# Nanobody mutations at the interface with ScpB

The target is ScpB, a subunit of the SMC-Scp complex that organizes bacterial chromosomes; the sequence used may cover only one domain. Its binding site combines helical residues (E17, E18, R20, L21, A24, L25, F27, A28, K40 and R41) with loop residues (R15, S29, T30, E31, L33 and M42 to D44).

Target sequence: MQESSQETSNDTVARPEELRLLEALLFASTEPLDEASLAKRMPDGVDIKVALAQLQADYAMRGVNLVKVANKWTFRTAG

Starting nanobody (VHH), 120 residues: QVQLQESGGGLVQPGGSLRLSCAASGLIDSSDAMSWYRQAPGKERELVATTIERYGVIQYADSVKGRFTISRDNAKNTVSLQMNSLKPEDTAVYYCNLFRPGSPYTPDYWGQGTQVTVSS

The two are predicted to dock like this:
Amino acid sequence: MQESSQETSNDTVARPEELRLLEALLFASTEPLDEASLAKRMPDGVDIKVALAQLQADYAMRGVNLVKVANKWTFRTAG
Amino acid sequence: QVQLQESGGGLVQPGGSLRLSCAASGLIDSSDAMSWYRQAPGKERELVATTIERYGVIQYADSVKGRFTISRDNAKNTVSLQMNSLKPEDTAVYYCNLFRPGSPYTPDYWGQGTQVTVSS
């Protein structure tokens, strides 16, 4: 789902390969990860908050969801 | 515990090539994120390349795409960085990193670093 205005967020929107890396880090982890830790494992120029929001939206209707608990991110099976 | 040891750094002219190697003291799991970072004097450490074998992920910083190649040799328990078309701005200490997401107390392992200097 692509909702961004073109005038403000094109440079900060995560590319498909960057989302794939973010997804893999979260799937590989058995522990929730904070935004700072995720950001340091991404190439420079990735806006981690935007990337996480985009990934969360991609999973909204799936059997697992990306959730934020106590300021950390993890995948969780849908209820 | 995993210990990482980098090798292969050195002095090279612009346009030259180097191959860095990172040997691990234990088995690298296919879900481990194996990465190379670099730090130039006065700058923050930045991601150069990363790979997560289990998920088929390979990612590079924009500044090195097309010039650097990360690869993994499970038989030798090593991760390598082939660096071609080197530029003076690639001068930095290069660090190997293993991120093991299943470890509750030490999720990151770092090598000591190897110096790469690109200068005429």
């Amino acid at each position: 789902m692509q909702e961004s205005s073109q005038e403000t967020s094109n440079d900060t929107v995560a590319r498909p390969e960057e989302l794939r890396l973010l997804e893999a880090l979260l799937f590989a982890s058995t522990e929730p990860l904070d935004e700072a830790s995720l950001a340091k494992r991404m190439p420079d120029g990735v806006d981690i908050k935007v990337a996480l929001a985009q990934l969360q939206a991609d999973y909204a209707m799936r059997g697992v969801n990306l959730v934020k608990v106590a300021n950390k991110w993890t995948f969780r099976t849908a209820g | 515990q995993v210990q990482l040891q980098e090798s292969g750094g050195g002095l090279v002219q612009p346009g030259g090539s180097l191959r860095l190697s990172c040997a691990a003291s234990g088995l690298i799991d296919s879900s481990d994120a194996m990465s190379w970072y670099r730090q130039a004097p006065g700058k923050e450490r930045e991601l150069v390349a990363t790979t997560i074998e289990r998920y088929g992920v390979i990612q590079y910083a924009d500044s090195v795409k097309g010039r650097f190649t990360i690869s993994r040799d499970n038989a030798k328990n090593t991760v390598s960085l082939q660096m071609n078309s080197l530029k003076p701005e690639d001068t930095a200490v290069y660090y190997c990193n293993l991120f093991r997401p299943g470890s509750p107390y030490t999720p990151d392992y770092w090598g000591q670093g190897t110096q790469v200097t690109v200068s005429s």

Numbering runs sequentially along each chain rather than following an antibody scheme. Target residues are labelled as such, and all others belong to the binder. Each mutant is built on and compared with the baseline, the best design up to that point. All structures and changes in binding described here are computed, and none has been measured.

## The binding loops and target residues 24 to 33

The first mutant is I52D+G102L. I52, in CDR2, rests against target A24 and L25, while G102, in CDR3, grazes target T30. What follows for predicted binding is a large impairment. The mutant cannot be placed reliably on the target. Burying a carboxylate against nonpolar side chains is a plausible cause, though the leucine may contribute.

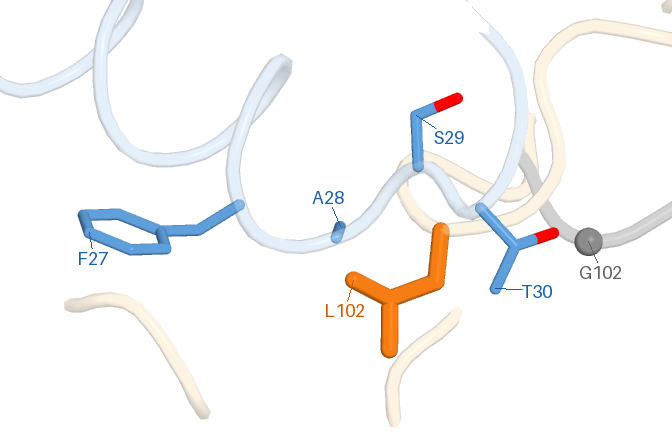
G102L overlaid on the baseline pose near target F27 to T30, with the old side chain gray, the new one orange and target residues blue. Throughout, dashed lines are the polar contacts of just the one model drawn; a bond that most other predictions lack is treated as absent in the text.

Y55R+F99I+P101F replaces three rings: Y55 lies on target A24, F27 and A28, F99 on target L25, L33 and R41, and P101 on target A28 and S29. The combination is expected to weaken binding severely. No dependable pose emerges. Each mutation reshapes a packed side chain, so the loss cannot be assigned to any one.

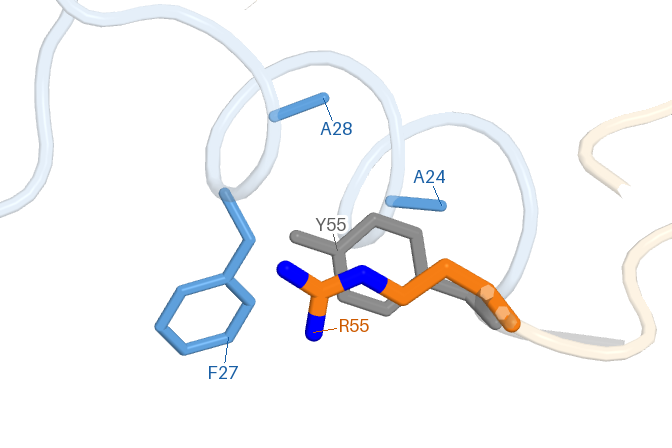
Y55R overlaid on the baseline pose beside target A24, F27 and A28.

In A33V+G102T+S103G, the original A33 of CDR1 only brushes target L25, G102 brushes target T30, and S103 has no stable partner. This mutant is predicted to bind more avidly than the baseline, and replaces it. V33 now packs against target L25, which I52 and F99 relinquish, and T102 packs against target T30. The backbones of G103 and P101 also gain hydrogen bonds to target T30, including a backbone-to-backbone bond from P101. Modest added bulk and a more pliable loop may together improve the fit.

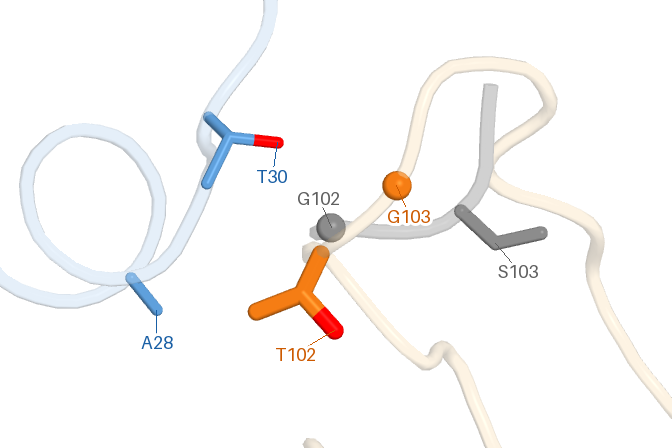
G102T and S103G with target A28 and T30.

G56L+V57N+F99N alters a glycine at the edge of target R20, a valine on target L21, and the phenylalanine on target L33 and R41. So modified, the binder is predicted to engage the target far less readily. Its position becomes uncertain. The asparagines put polar amides where nonpolar groups met leucines, which probably costs packing.

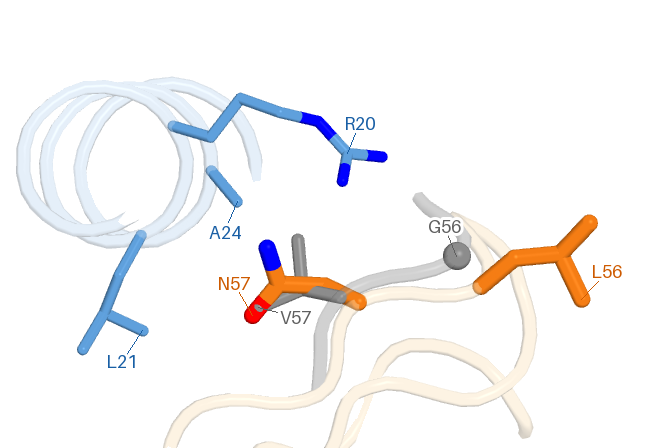
V57N and G56L overlaid on the baseline pose near target R20, L21 and A24.

## The CDR2 patch and the CDR3 tip

Y55T+Q59M+P101Y changes Y55, which covers target A24, F27 and A28 and now has a backbone hydrogen bond to target R20. It also changes Q59, lying against target E17, E18, L21 and P43, and P101, which spans target A28 to T30. The modelled interface binds much worse. There is no credible complex to inspect, but threonine may cover too little of its patch, and tyrosine may crowd the space that held proline.

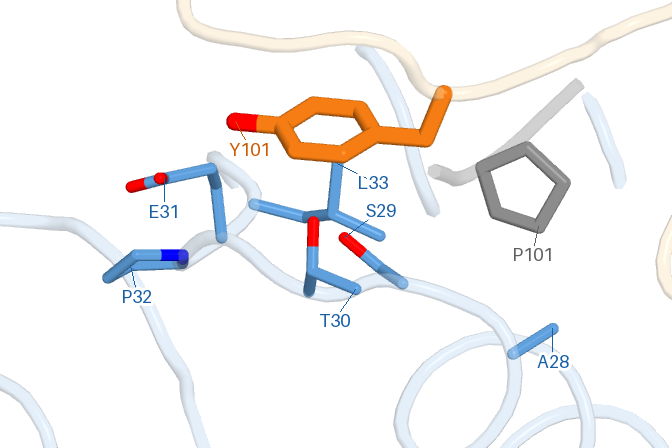
P101Y with target residues A28 to L33.

Y55R+P101S+P104A revisits the tyrosine on target A24, F27 and A28 and the proline on target A28 to T30, and adds P104, which skims target E31. The result is a large loss of predicted affinity. Again the pose is unresolved. Arginine may suit the nonpolar patch poorly, and removing two prolines could loosen CDR3.

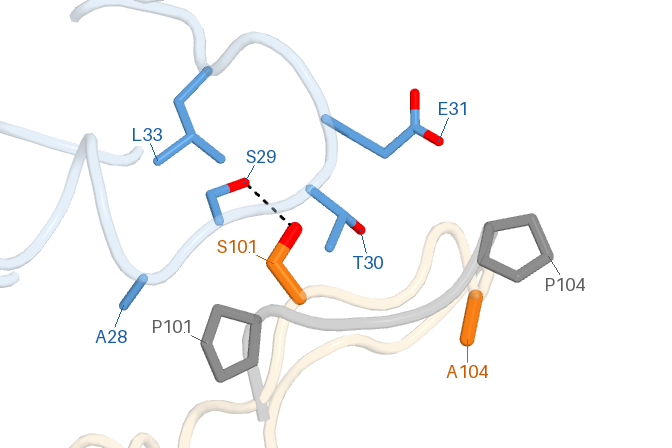
P101S and P104A with target A28 to E31 and L33.

The binder is next changed by N97D+F99E+T106R. N97 lightly touches target R41, F99 lies against target L33 and R41, and T106 lightly touches target E31. The predicted consequence is severely impaired binding. No reliable arrangement is found, although each new charge is opposite to a nearby target charge. That complementarity apparently cannot make up for other costs, such as losing the phenyl ring.

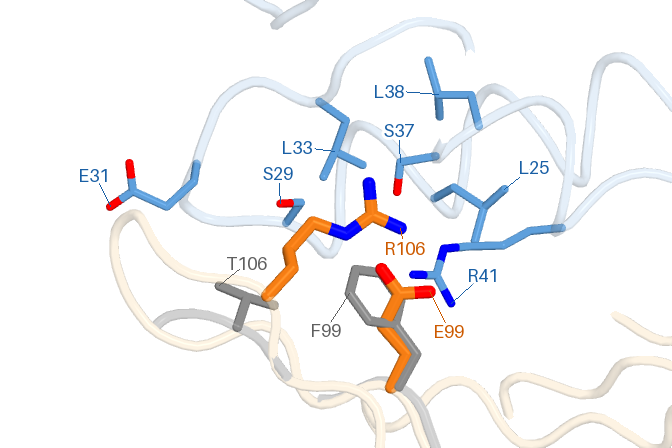
T106R and F99E overlaid on the baseline pose among target L25, S29, E31, L33, S37, L38 and R41.

P101I+P104S+T106D replaces the proline on target A28 to T30 and two residues at the fringe of target E31. It is expected to weaken binding greatly. I101 packs against target S29, E31 and L33 and retains a hydrogen bond to target T30, but loses the backbone-to-backbone bond and the contact with target A28. S104 and D106 make no lasting contact. The branched side chain may push the loop out of register, and D106 may be repelled by target E31.

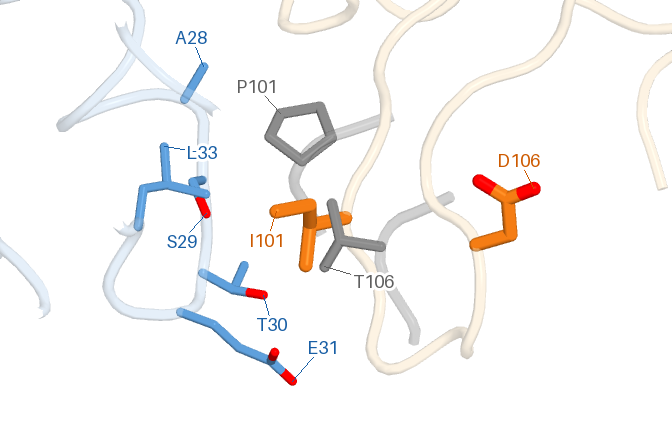
P101I and T106D with target A28 to E31 and L33.

D29S+Y55F changes a CDR1 aspartate with no steady partner and removes the hydroxyl from the ring on target A24, F27 and A28. The mutant is predicted to bind about as well as the baseline, which is retained. Binder S29 stays clear of the target, and F55 preserves both the packing and the backbone bond to target R20. The hydroxyl appears dispensable.

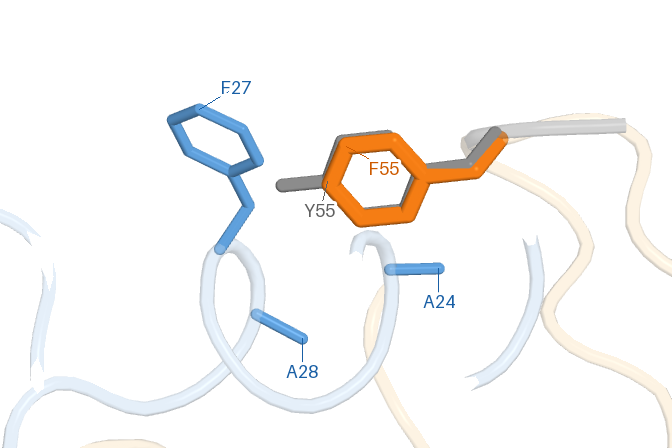
Y55F with target A24, F27 and A28.

S31R+P101A+P104R alters S31, marginally in contact with target A28, along with P101 on target A28 to T30 and P104 near target E31. With these mutations, the binder is expected to engage the target much as before, and the baseline stands. A101 loses target A28 but keeps target S29 and the hydrogen bonds to target T30. The arginines stay peripheral, and Y55 loses its bond to target R20. Position 101 thus seems to need small size and the right backbone path more than the proline ring itself.

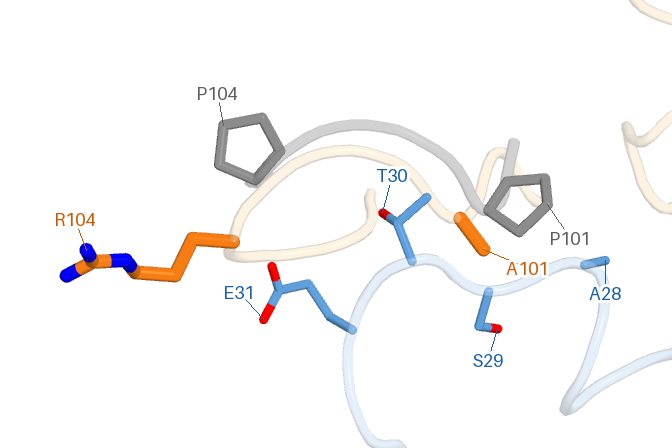
P101A and P104R with target A28 to E31.

Y55F+I58T again removes the hydroxyl from the ring on target A24, F27 and A28, now alongside a CDR2 isoleucine that makes no steady contact. The modelled interface binds better, and this mutant becomes the baseline. F55 keeps its packing but lacks the backbone bond to target R20, T58 has no stable partner, and Q59 leaves target P43. These contacts do not explain the gain. Because Y55F was neutral alongside D29S, an indirect effect of T58 is possible but unproven.

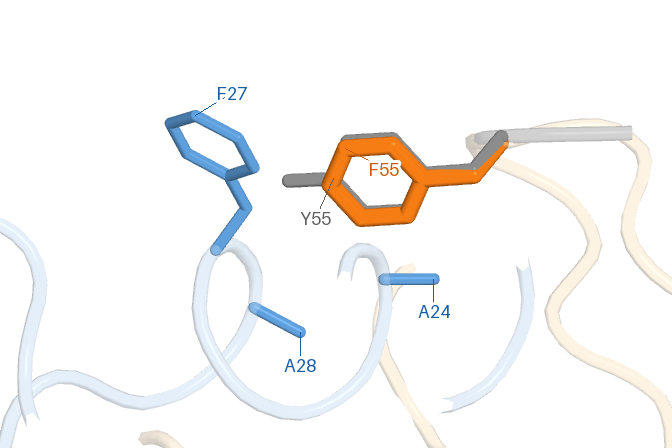
Y55F beside target A24, F27 and A28.

## CDR3 and the contacts flanking the helical face

T102Y+D108L replaces the threonine against target T30 and the aspartate that forms salt bridges with target K40 and R41. Predicted affinity falls steeply. The mutant has no well-defined pose. Leucine cannot pair with the basic residues, and tyrosine may be too large for position 102, where leucine also accompanied a loss.

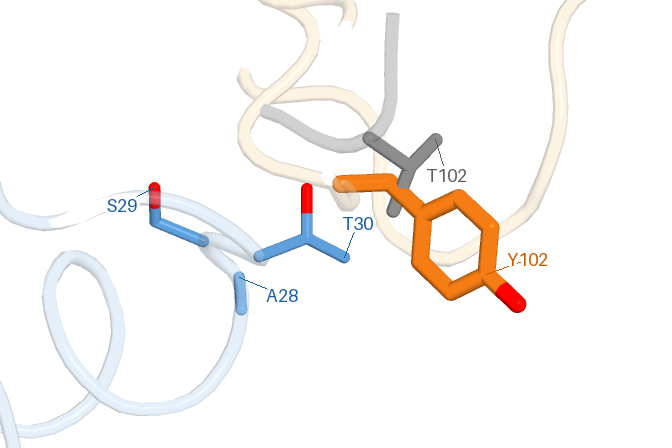
T102Y overlaid on the baseline pose near target A28, S29 and T30.

The next change is S31L+F55Y+F99L. S31 grazes target A28, F55 covers target A24, F27 and A28, and F99 sits on target L33 and R41. What follows is a large predicted impairment of binding. No convincing placement results. Tyrosine served at position 55 in earlier baselines, so suspicion falls on the leucines, especially L99, which lacks a flat ring to lay against target R41.

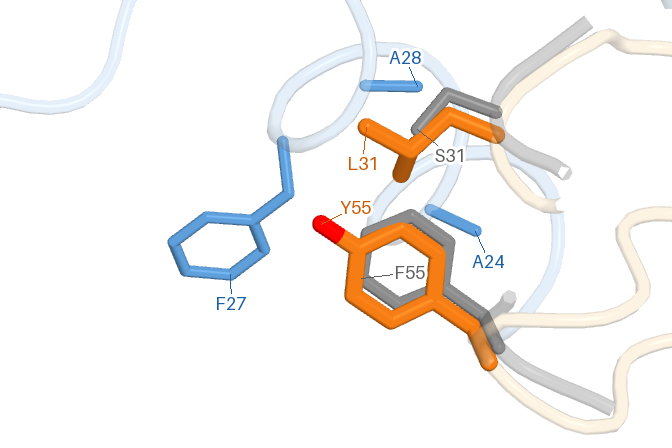
F55Y and S31L with target A24, F27 and A28.

P101R+D108L alters the proline on target A28 to T30 and the aspartate paired with target K40 and R41. It is expected to weaken binding sharply. The binding mode is left undetermined. This second loss involving D108L suggests that the salt bridges matter, although a long arginine at position 101 could be disruptive by itself.

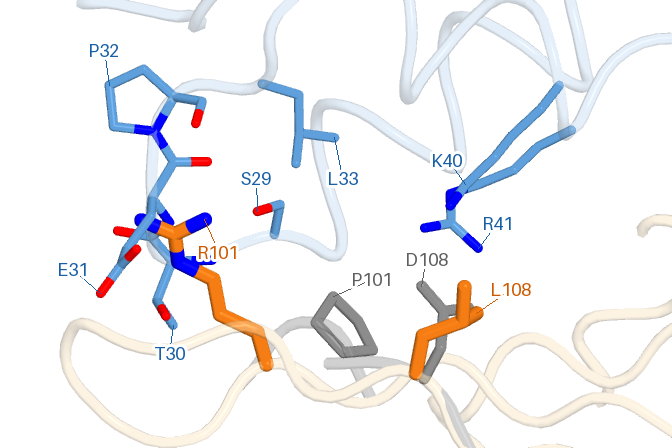
P101R and D108L overlaid on the baseline pose near target S29 to L33, K40 and R41.

Y105G+T106S shortens two CDR3 residues, neither of which contacts the target steadily in this baseline. The mutant is likely to bind about as avidly as the baseline and is not carried forward. G105 remains free, S106 brushes target S29 and E31, and Q59 regains target P43. This stretch of the loop seems to bear little of the interface.

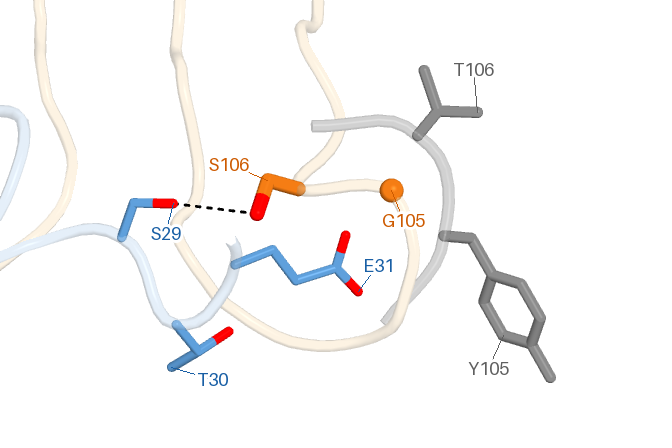
T106S and Y105G near target S29, T30 and E31, with the baseline binder overlaid on the mutant's pose.

S31G+F55L changes the serine bordering target A28 and the ring across target A24, F27 and A28. The resulting binder is predicted to engage the target far less readily. G31 grazes target A28 just as serine did, whereas L55 reaches only target A24. The lost coverage of target F27 and A28 suggests that position 55 needs an aromatic ring, and that hydrophobicity alone is insufficient.

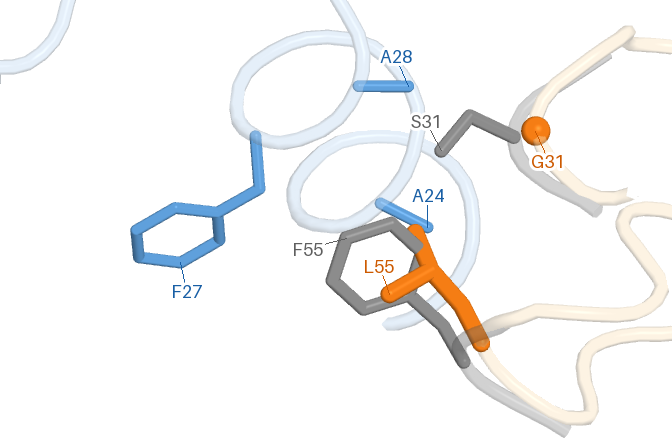
F55L and S31G with target A24, F27 and A28.

V57A+F99L trims the valine on target L21 and A24 and the phenylalanine on target L33 and R41. The modelled interface binds much worse. No trustworthy pose is obtained. Both replacements are nonpolar but smaller, so they probably leave gaps in the packing.

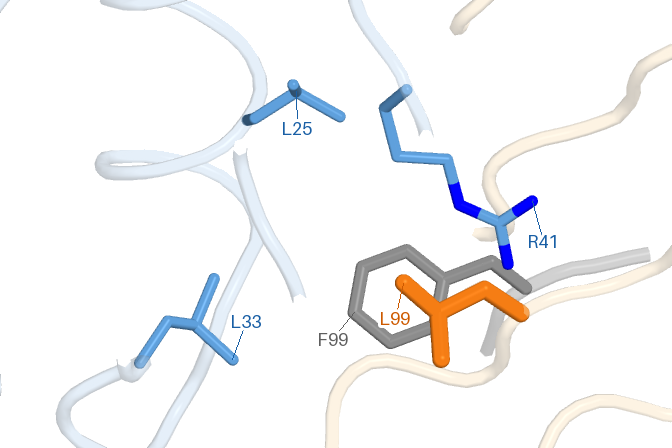
F99L with target L25, L33 and R41.

V57L+P101V enlarges the valine on target L21 and A24 and replaces the proline on target A28 to T30. The outcome is a large drop in predicted affinity. L57 keeps target L21 but trades target A24 for target R20. V101 touches only target S29, with no hydrogen bonds to target T30, and T102 also loses that residue. As with isoleucine, branching close to the backbone at position 101 may displace the loop.

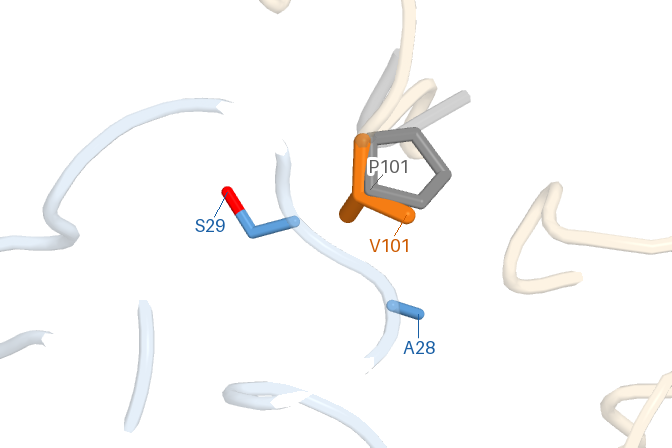
P101V with target A28 and S29.

Q59H+N97W+P101Y replaces Q59, which lies on target E17 and L21 and hydrogen-bonds to the backbone of the former. It also changes N97, at the margin of target R41, and P101, on target A28 to T30. The predicted effect is a major impairment of binding. The complex cannot be modelled with confidence. The larger rings may crowd the interface, and histidine may not reproduce the glutamine's hydrogen bond.

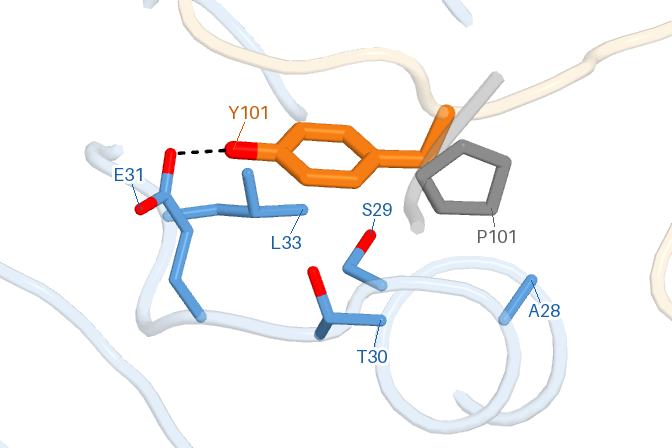
P101Y with target A28 to E31 and L33.

## The interface as a whole

The best design carries A33V+G102T+S103G and Y55F+I58T. It is predicted to bind far better than the starting nanobody, and its modelled interface is moderately confident.

Final sequence: QVQLQESGGGLVQPGGSLRLSCAASGLIDSSDVMSWYRQAPGKERELVATTIERFGVTQYADSVKGRFTISRDNAKNTVSLQMNSLKPEDTAVYYCNLFRPTGPYTPDYWGQGTQVTVSS

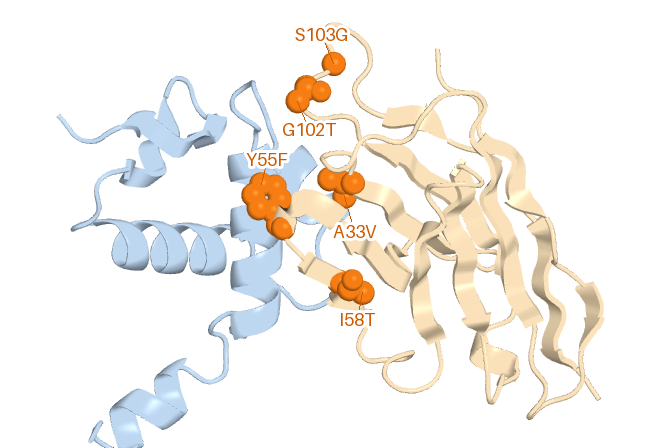
The final complex, with the target pale blue, the binder pale orange and side chains that differ from the start as orange spheres.

The predictions favor closely fitted, mostly nonpolar side chains on the target's helical face: V33 on target L25, I52 on target A24 and L25, V57 on target L21 and A24, and phenylalanine or tyrosine at position 55 across target A24, F27 and A28. In CDR3 they favor F99 on target L33 and R41, proline or alanine at position 101, and T102 with G103, an arrangement that lets the backbone hydrogen-bond to target T30.

Polar contacts border this core. D108 pairs with target K40 and R41, and Q59 bonds to the backbone of target E17. The framework adds L47 on target M42 and P43, Y37 bonded to the backbone of target K40, and salt bridges from D62 and K65 to target R15 and E17, respectively, although no mutant tests these. Binder positions 29, 31 and 104 to 106 accept some substitutions with little predicted effect.

Because mutations always come in groups, individual preferences remain inferences. With that caveat, the predictions argue against losing the ring at position 55 or 99, placing charged or amide side chains in the nonpolar core, resizing V57, putting bulky or branched residues at 101 or large ones at 102, and removing the negative charge at 108.